# Side-chain swaps in a minibinder against NusG

The target is the transcription termination/antitermination protein NusG from Candidatus Saccharibacteria.

Target sequence: MAVNRYDDTLQWYTVSTYSGYEDKVAESIKQRLDSAEFEGKILDAIVPKEKQIEIKNGKRKIVDRKIFQGYVLVQMRLSDETWYIIRNTPGVTGFVGTGTQPTPVSEKEINKIKKRMGVEDPKYSVNYALNEVIAITDGPFKGFEGTIAEIDSSKGKLRVMVSMFGRETPVELDALQVKKID

Starting binder: GIEDASLEELASDEFWERLAERLAGLDDEEKVEVLRRLVRIQRRLFREGFADDPAYQAFKKKLMDLLVRFAFSLEDDKFDEVLALMNEVLAAQ

This is the structural model for those sequences.
Amino acid sequence: MAVNRYDDTLQWYTVSTYSGYEDKVAESIKQRLDSAEFEGKILDAIVPKEKQIEIKNGKRKIVDRKIFQGYVLVQMRLSDETWYIIRNTPGVTGFVGTGTQPTPVSEKEINKIKKRMGVEDPKYSVNYALNEVIAITDGPFKGFEGTIAEIDSSKGKLRVMVSMFGRETPVELDALQVKKID
Amino acid sequence: GIEDASLEELASDEFWERLAERLAGLDDEEKVEVLRRLVRIQRRLFREGFADDPAYQAFKKKLMDLLVRFAFSLEDDKFDEVLALMNEVLAAQ
């Protein structure tokens, strides 16, 4: 048993992955938890997600979005053995930390993330960008085009500059009242 | 200033070690301003066509690691701002 630095404290660590590999990495690590070899050494692996309201085909849908793309949180006792196991998990690119030392995530920091994962009132995932040209599909401005000037993700509202009578007029629209031109 | 750093410097461990020392002396708003400057550099390098350069990818990774670390450690009112910066880095395609 070679231990370069033995830390008996159970802590959370941030593990970096290739983009899109987060769930596969977390699953791979969790499968190792079933082994008696790792009992009490690696306890959990999570991909933090939060709920967002997505508007698709004119309908609201609550979806889970990864809070930190490219990262997995792992609860473990840091040792040369656990470090090696995590570092060599397919899809892992390393630990977040300084040089050779992973930086633990404090209990306060983890609780902040868990609170965000459990938020009841999700924000809108508005699929529009500032300065994007969109078509208005409902309301008194139906049939006009406009340029997005502001986005309010908490209410799912857009401020759109619509050209009328040779001048631009700001109009507040619901994200359901617009569509992408392309 | 950090805007003058070469891509080789931005990818180096020495640069990030010096940056960590500098950041330790800053308050949270000053730390976020340094993050904004680094993101502007990353986006400039992307626009200049360095996306396939291994040094750019190393810089981008170190920047993302710093951003996620600060999302955890800074005051709660900075959390969403740091997430927005992370999304800006990821959107640089």
């Amino acid at each position: 048993m070679a231990v370069n630095r033995y830390d008996d404290t159970l802590q959370w660590y941030t593990v970096s992955t290739y983009s899109g590999y987060e769930d596969k990495v977390a699953e791979s690590i969790k499968q190792r938890l079933d082994s008696a070899e790792f009992e009490g050494k690696i306890l959990d692996a999570i991909v933090p997600k939060e709920k967002q309201i997505e508007i698709k085909n004119g309908k609201r849908k609550i979806v889970d979005r990864k809070i930190f793309q490219g990262y997995v949180l792992v609860q473990m006792r840091l040792s040369d053995e656990t470090w090696y196991i995590i570092r060599n998990t397919p899809g892992v690119t390393g630990f977040v930390g300084t040089g050779t030392q992973p930086t633990p995530v404090s209990e306060k920091e983890i609780n902040k993330i868990k609170k965000r994962m459990g938020v009841e009132d999700p924000k809108y995932s508005v699929n529009y960008a500032l300065n994007e040209v969109i078509a208005i599909t409902d309301g008194p401005f139906k049939g006009f085009e406009g340029t997005i000037a502001e986005i309010d993700s908490s209410k799912g509202k857009l401020r759109v500059m619509v050209s009328m009578f040779g001048r631009e007029t700001p109009v507040e629209l619901d994200a359901l009242q617009v569509k992408k031109i392309d | 200033g950090i805007e003058d750093a070469s891509l080789e410097e931005l990818a180096s461990d020495e640069f990030w070690e010096r940056l960590a020392e500098r950041l330790a002396g800053l308050d949270d708003e000053e730390k976020v301003e340094v993050l904004r400057r680094l993101v502007r550099i990353q986006r400039r390098l992307f626009r200049e066509g360095f996306a396939d350069d291994p040094a750019y990818q190393a810089f981008k990774k170190k920047l993302m690691d710093l951003l996620v670390r600060f999302a955890f450690s800074l005051e709660d009112d900075k959390f969403d701002e740091v997430l927005a910066l992370m999304n800006e880095v990821l959107a640089a395609q």

All structures and binding changes here are computed by a model that judges predicted interfaces, and none is measured.

Mutant 1. K60R/A71S/E88Q ranks better than the starting binder and becomes the incumbent. In helix 4, S71 keeps alanine's backbone hydrogen bond to target K112 but loses its packing against target F68. Binder positions 60 and 88 have no steady target contact before or after, so the contacts do not explain the gain.

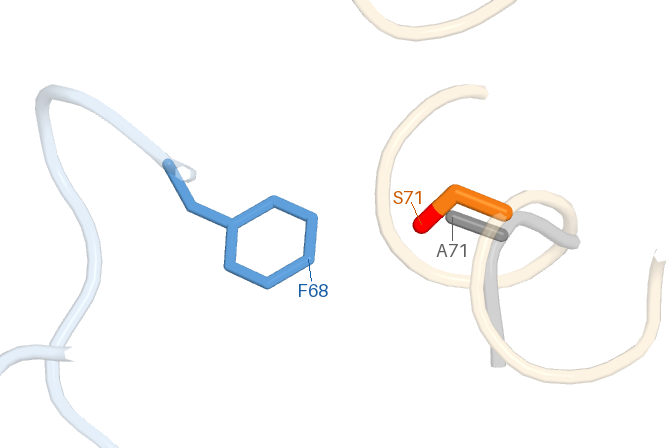
A71S beside target F68, with the old side chain gray, the new one orange and the target blue. Each close-up shows one of several predicted models, with close polar atoms joined by dashes; some don't hold up in repeat predictions, and the text doesn't count them.

Mutant 2. V68S/D80E ranks far worse, and the model cannot place it with confidence. In the incumbent, V68 rests against target F68, Y71 and V96, while D80 forms salt bridges with target R116 and K123. Polar serine probably suits that hydrophobic patch poorly, and the longer glutamate may misplace the charge.

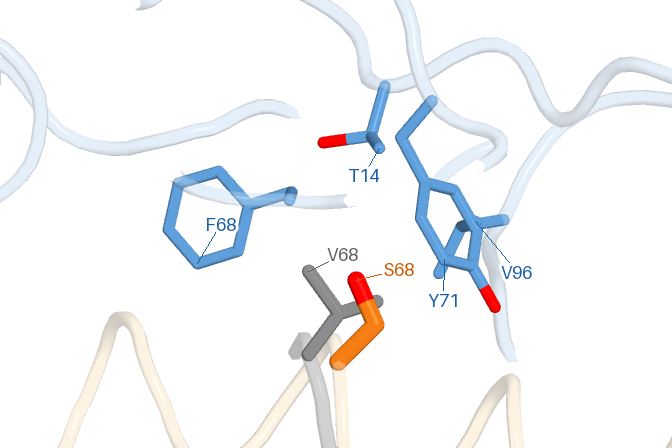
V68S with target T14, F68, Y71 and V96.

Mutant 3. With G1S/D53N, computed binding goes up, and both swaps join the earlier three in the incumbent. Both lie in binder loops, where neither the old nor the new residues touch the target steadily. The interface offers no explanation.

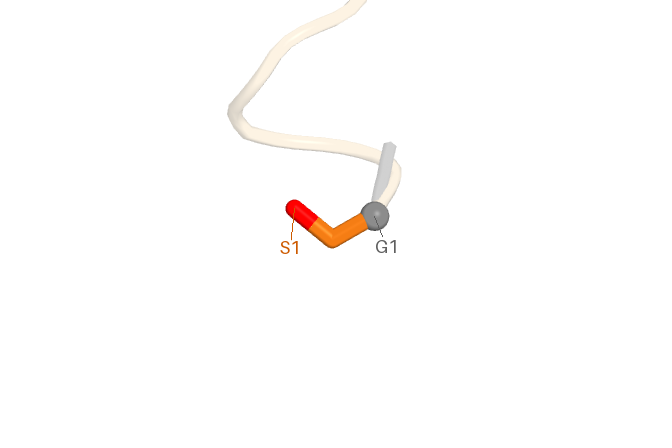
G1S, with no target residue near enough to draw.

Mutant 4. L83Y/N87L is far less likely to bind, by the model, and is dropped. In helix 5, L83 lies against target I67 and F68. Tyrosine keeps I67 and hydrogen-bonds to its backbone but loses F68, while L87 gives up a marginal contact with target Q69. Binder D76 gains a salt bridge to target K112, but binder K61, M64 and V68 all lose contacts, suggesting that the larger ring disturbs the seating of helix 4.

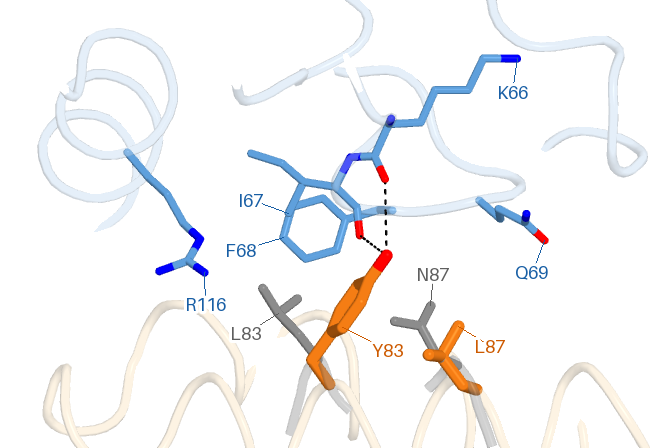
L83Y/N87L with target K66, I67, F68, Q69 and R116.

Mutant 5. V68A/L74A sends computed binding sharply down. Binder V68 reaches target T14, F68, Y71 and V96, whereas alanine reaches only Y71. In the binder loop, A74 preserves the backbone hydrogen bond to target K112. The loss of valine's methyl groups is thus the likelier cause, though the swaps are not separated.

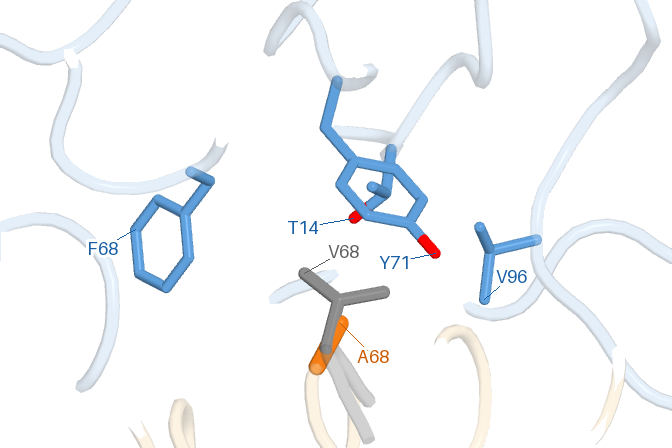
V68A with target T14, F68, Y71 and V96.

Mutant 6. F72W/L74Q/L90F ranks far worse than the incumbent. W72 retains phenylalanine's packing and adds target L73, but loses its backbone hydrogen bond to target K112; Q74 keeps its own. F90 extends from target Q69 to S19 and G70. Meanwhile, binder K61 loses its hydrogen bond to target S16, and binder M64 and D65 lose backbone hydrogen bonds to target Y71. The added bulk may gain local contact at the expense of overall fit.

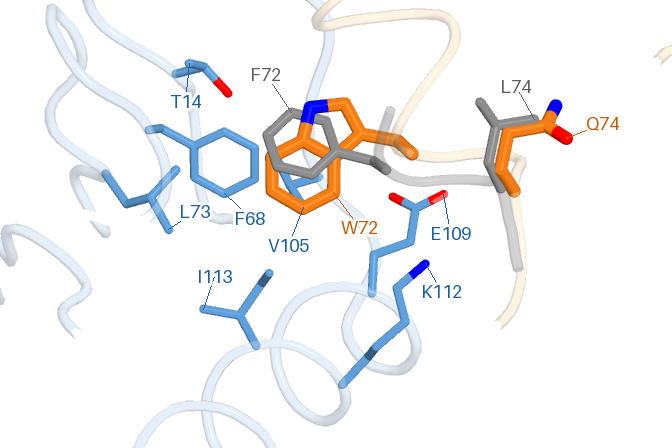
F72W/L74Q with target T14, F68, L73, V105, E109, K112 and I113.

Mutant 7. For F79L/D80Q, computed binding drops steeply. Binder F79 spans target I67, F68, I113 and R116, but the smaller leucine touches only R116. Neutral Q80 forfeits the salt bridges to target R116 and K123. Helix 5 therefore loses both hydrophobic packing and charge pairing, and either could contribute.

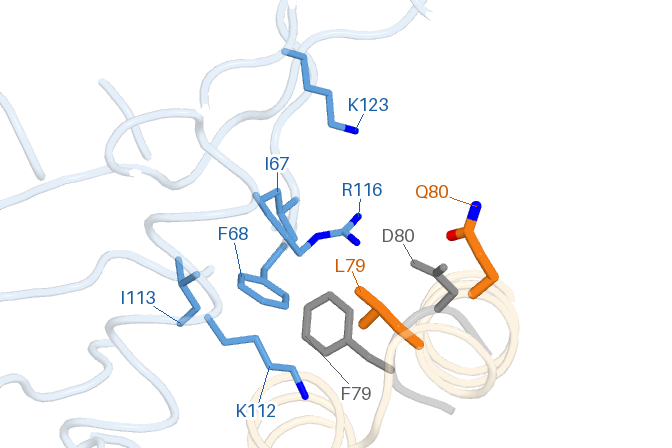
F79L/D80Q with target I67, F68, K112, I113, R116 and K123.

Mutant 8. L83Q/M86I ranks worse, so the incumbent stays. Q83 trades packing against target I67 and F68 for a hydrogen bond to the I67 backbone. I86 holds target F68 but lacks methionine's reach to target Y71. The new polar contact apparently cannot make up for thinner hydrophobic coverage.

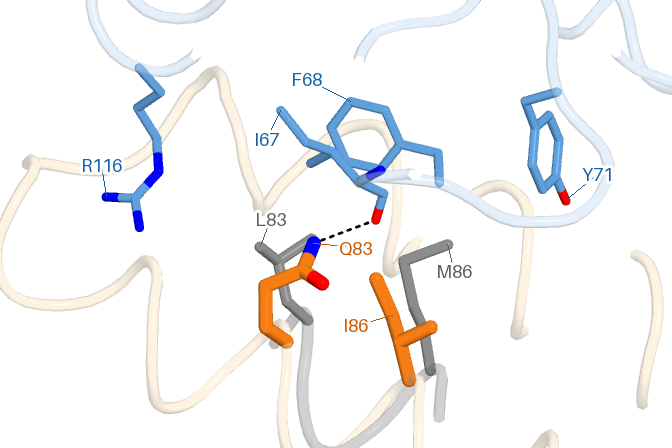
L83Q/M86I with target I67, F68, Y71 and R116.

Mutant 9. The model finds L74I/L83K/L90E much less likely to bind. K83 leaves target I67 and F68 for a salt bridge with target E50, and the binder shifts. I74 adds a backbone hydrogen bond to target R116, and E90 bonds to the backbone of target Q69, but helix 4 loses contacts with target Y71 and V96. The new polar pairings seem a poor exchange for the original fit.

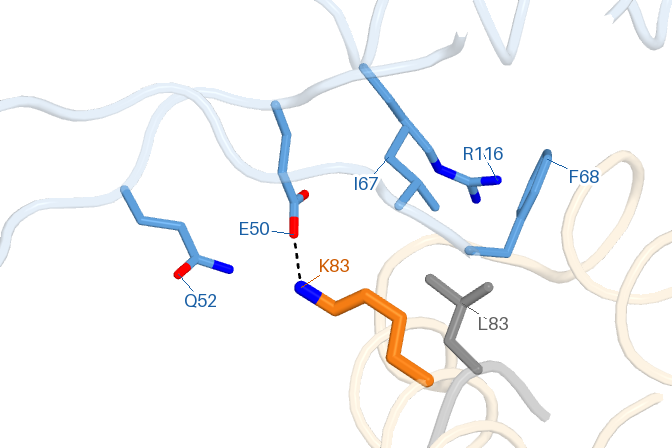
L83K with target E50, Q52, I67, F68 and R116.

Mutant 10. F72I/L74Y ranks about the same and is not carried forward. Like phenylalanine, I72 contacts target F68, V105, E109 and I113, and both swapped positions keep their backbone hydrogen bonds to target K112. This suggests that position 72 needs a well-fitting hydrophobic group, not necessarily a ring, and that position 74 acts mainly through its backbone.

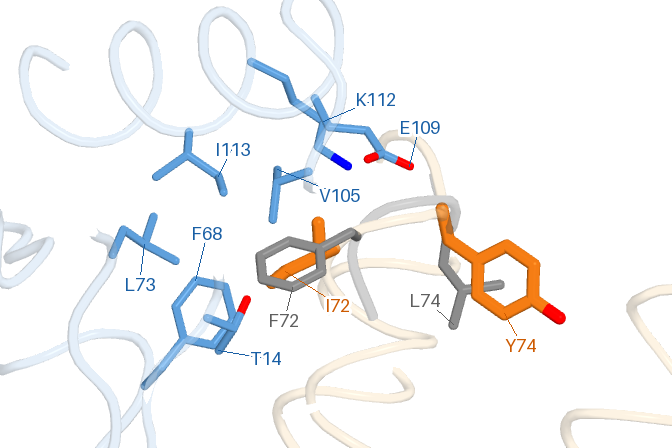
F72I/L74Y with target T14, F68, L73, V105, E109, K112 and I113.

Mutant 11. Computed binding goes down with K61I/F79L. Isoleucine cannot supply lysine's side-chain hydrogen bond to target S16, and L79 again keeps only target R116, losing I67, F68 and I113. The repeat of mutant 7's pattern points to a role for the phenyl ring, although F79L is never tested alone.

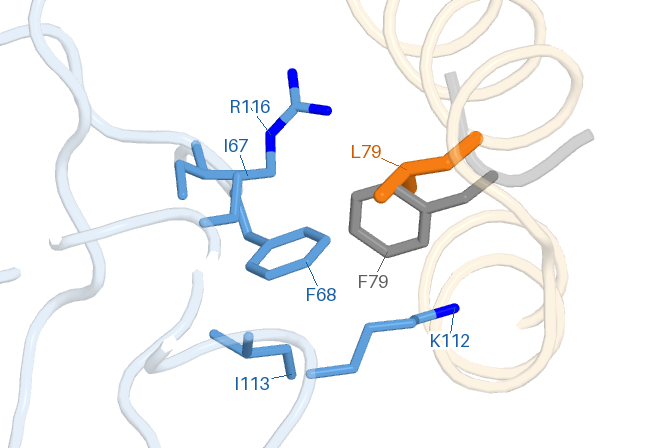
F79L with target I67, F68, K112, I113 and R116.

Mutant 12. S71N/F72R/L90A ranks far worse and yields no reliable bound structure. The incumbent's S71 only grazes the target, but F72 sits among target F68, V105 and I113, and L90 leans on target Q69. Burying arginine's charge at 72 is probably costly even with target E109 nearby, and alanine at 90 offers less packing surface.

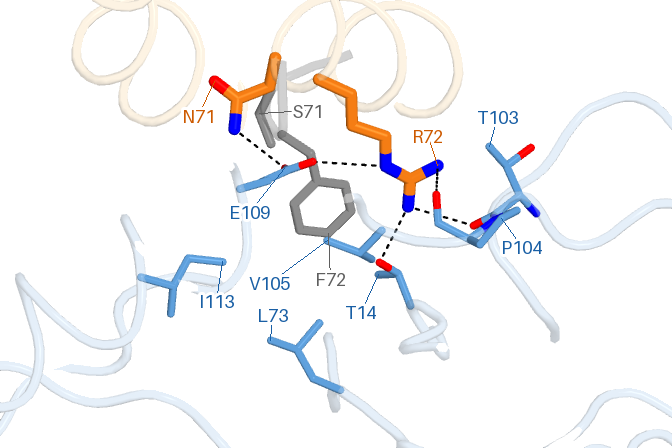
F72R/S71N with target T14, L73, T103, P104, V105, E109 and I113.

Mutant 13. D65I/V68F/F72A is, by the model, far less likely to bind, and its placement is uncertain. In the incumbent, D65 hydrogen-bonds to target Y71, while V68 and F72 both touch target F68. The swaps plausibly remove a polar partner at 65, crowd position 68 and leave a cavity at 72.

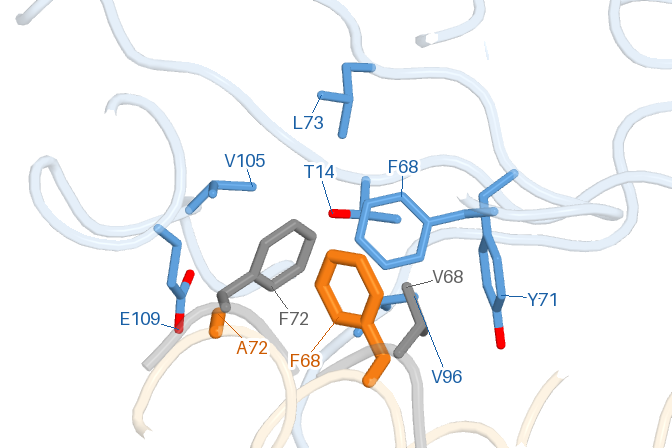
F72A/V68F with target T14, F68, Y71, L73, V96, V105 and E109.

Mutant 14. K61F/R69E/S73D brings a large fall in computed binding. F61 loses the hydrogen bond to target S16 and merely brushes target Y71. E69 keeps arginine's contact with target V96 but not T103, and D73 puts a negative charge close to target E109. Repulsion may compound the lost contacts.

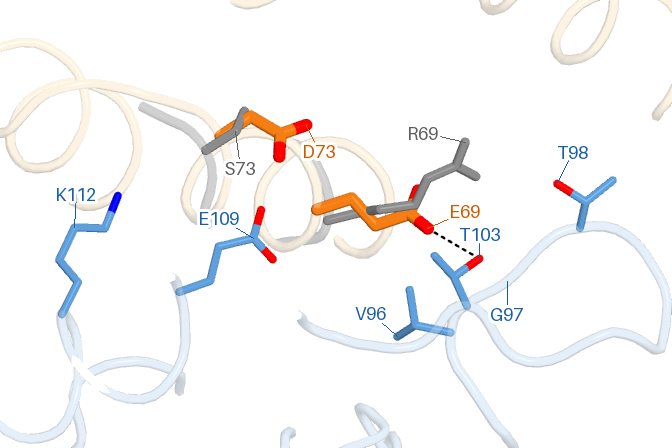
R69E/S73D with target V96, G97, T98, T103, E109 and K112.

Mutant 15. D80Q/M86F ranks far worse, with no trustworthy complex to inspect. As in mutant 7, glutamine removes the charge that pairs with target R116 and K123. A rigid ring at 86 may also fit against target F68 and Y71 less well than flexible methionine.

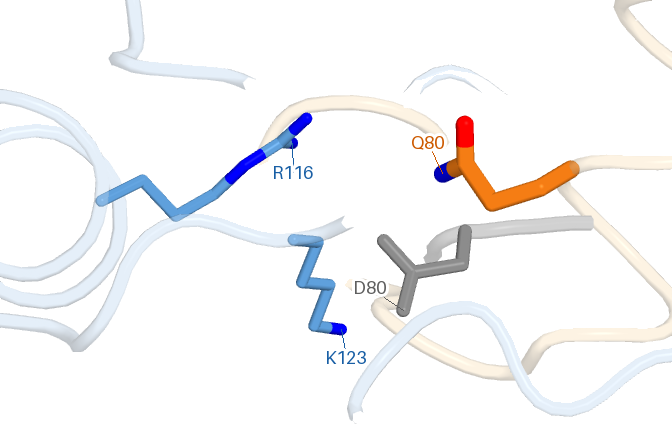
D80Q with target R116 and K123.

Mutant 16. M64L/S73T lowers computed binding. Binder M64 lies against target Y71 and makes a backbone hydrogen bond to it, whereas leucine hardly reaches it. T73, like serine, only skims target E109 and K112. The shorter, branched side chain at 64 is the more plausible cause, and binder V68 also loses target V96.

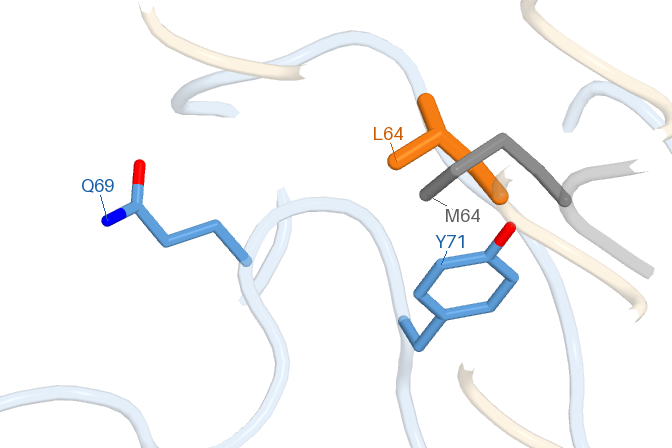
M64L with target Q69 and Y71.

Mutant 17. With S71N/L74R/L83F, the model rates binding far less likely and settles on no dependable arrangement. Phenylalanine may crowd target I67 and F68 where L83 fits, and R74 brings positive charge near target K112. N71 enlarges a residue with little contact, and its share is unknown.

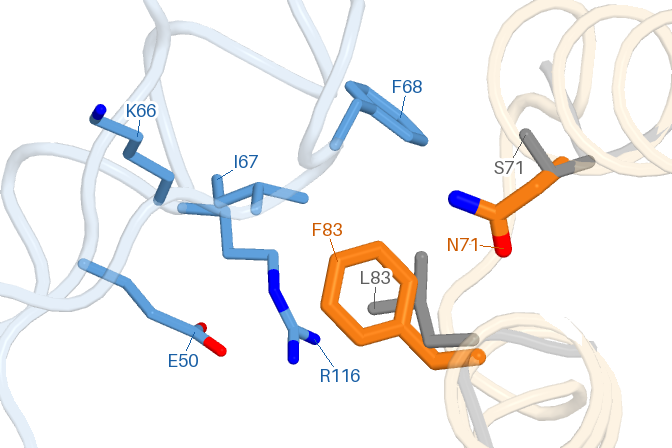
L83F/S71N laid onto the incumbent's pose, with target E50, K66, I67, F68 and R116.

Mutant 18. F72P/F79R/L90E ranks far worse, and its bound position is unresolved. Proline removes a hydrophobic anchor and probably distorts helix 4. R79 puts positive charge where phenylalanine meets target I67, F68, I113 and R116, and E90 replaces the leucine beside target Q69 with an acid.

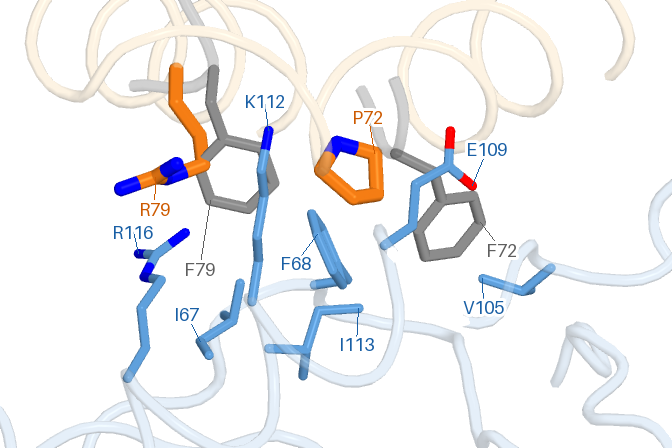
F72P/F79R with target I67, F68, V105, E109, K112, I113 and R116.

The best design overall is mutant 3, which carries G1S/D53N/K60R/A71S/E88Q. It ranks better than the start and has a confidently predicted interface.

Final binder: SIEDASLEELASDEFWERLAERLAGLDDEEKVEVLRRLVRIQRRLFREGFADNPAYQAFRKKLMDLLVRFSFSLEDDKFDEVLALMNQVLAAQ

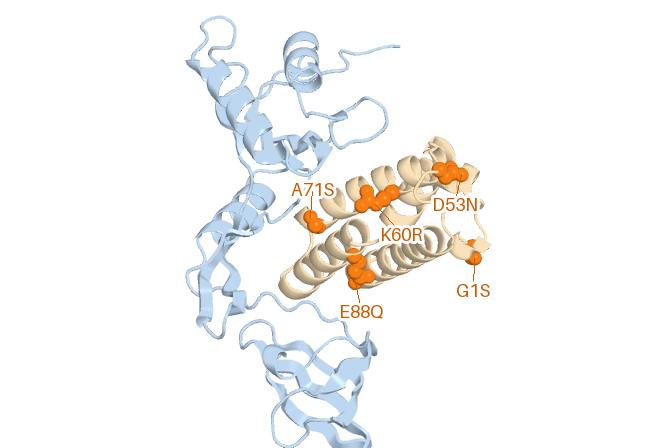
The final complex, with the target pale blue, the binder pale orange and side chains that differ from the start as orange spheres.

The predictions favor a binder whose helices 4 and 5 fit closely around target I67, F68 and Y71 and extend to V96, V105 and I113. On the binder, that means compact valine at 68, phenylalanine or isoleucine at 72, phenylalanine at 79, leucine at 83 and flexible methionines at 64 and 86. Around this core, the favored design pairs K61 with target S16, D65 with target Y71, acidic D80 with target R116 and K123, and the backbone at 74 with target K112. Its R69 lies against target V96 and T103, and L90 against target Q69.

The model disfavors mutants that hollow out the core, add bulk to it or introduce polar or charged groups there, even when new hydrogen bonds form. Neutralizing binder D80 or placing an acid near target E109 also accompanies large predicted losses. Because every mutant combines swaps, these preferences are inferences. The predicted gains come from swaps at the edge of the interface or away from it, with the core side chains left unchanged.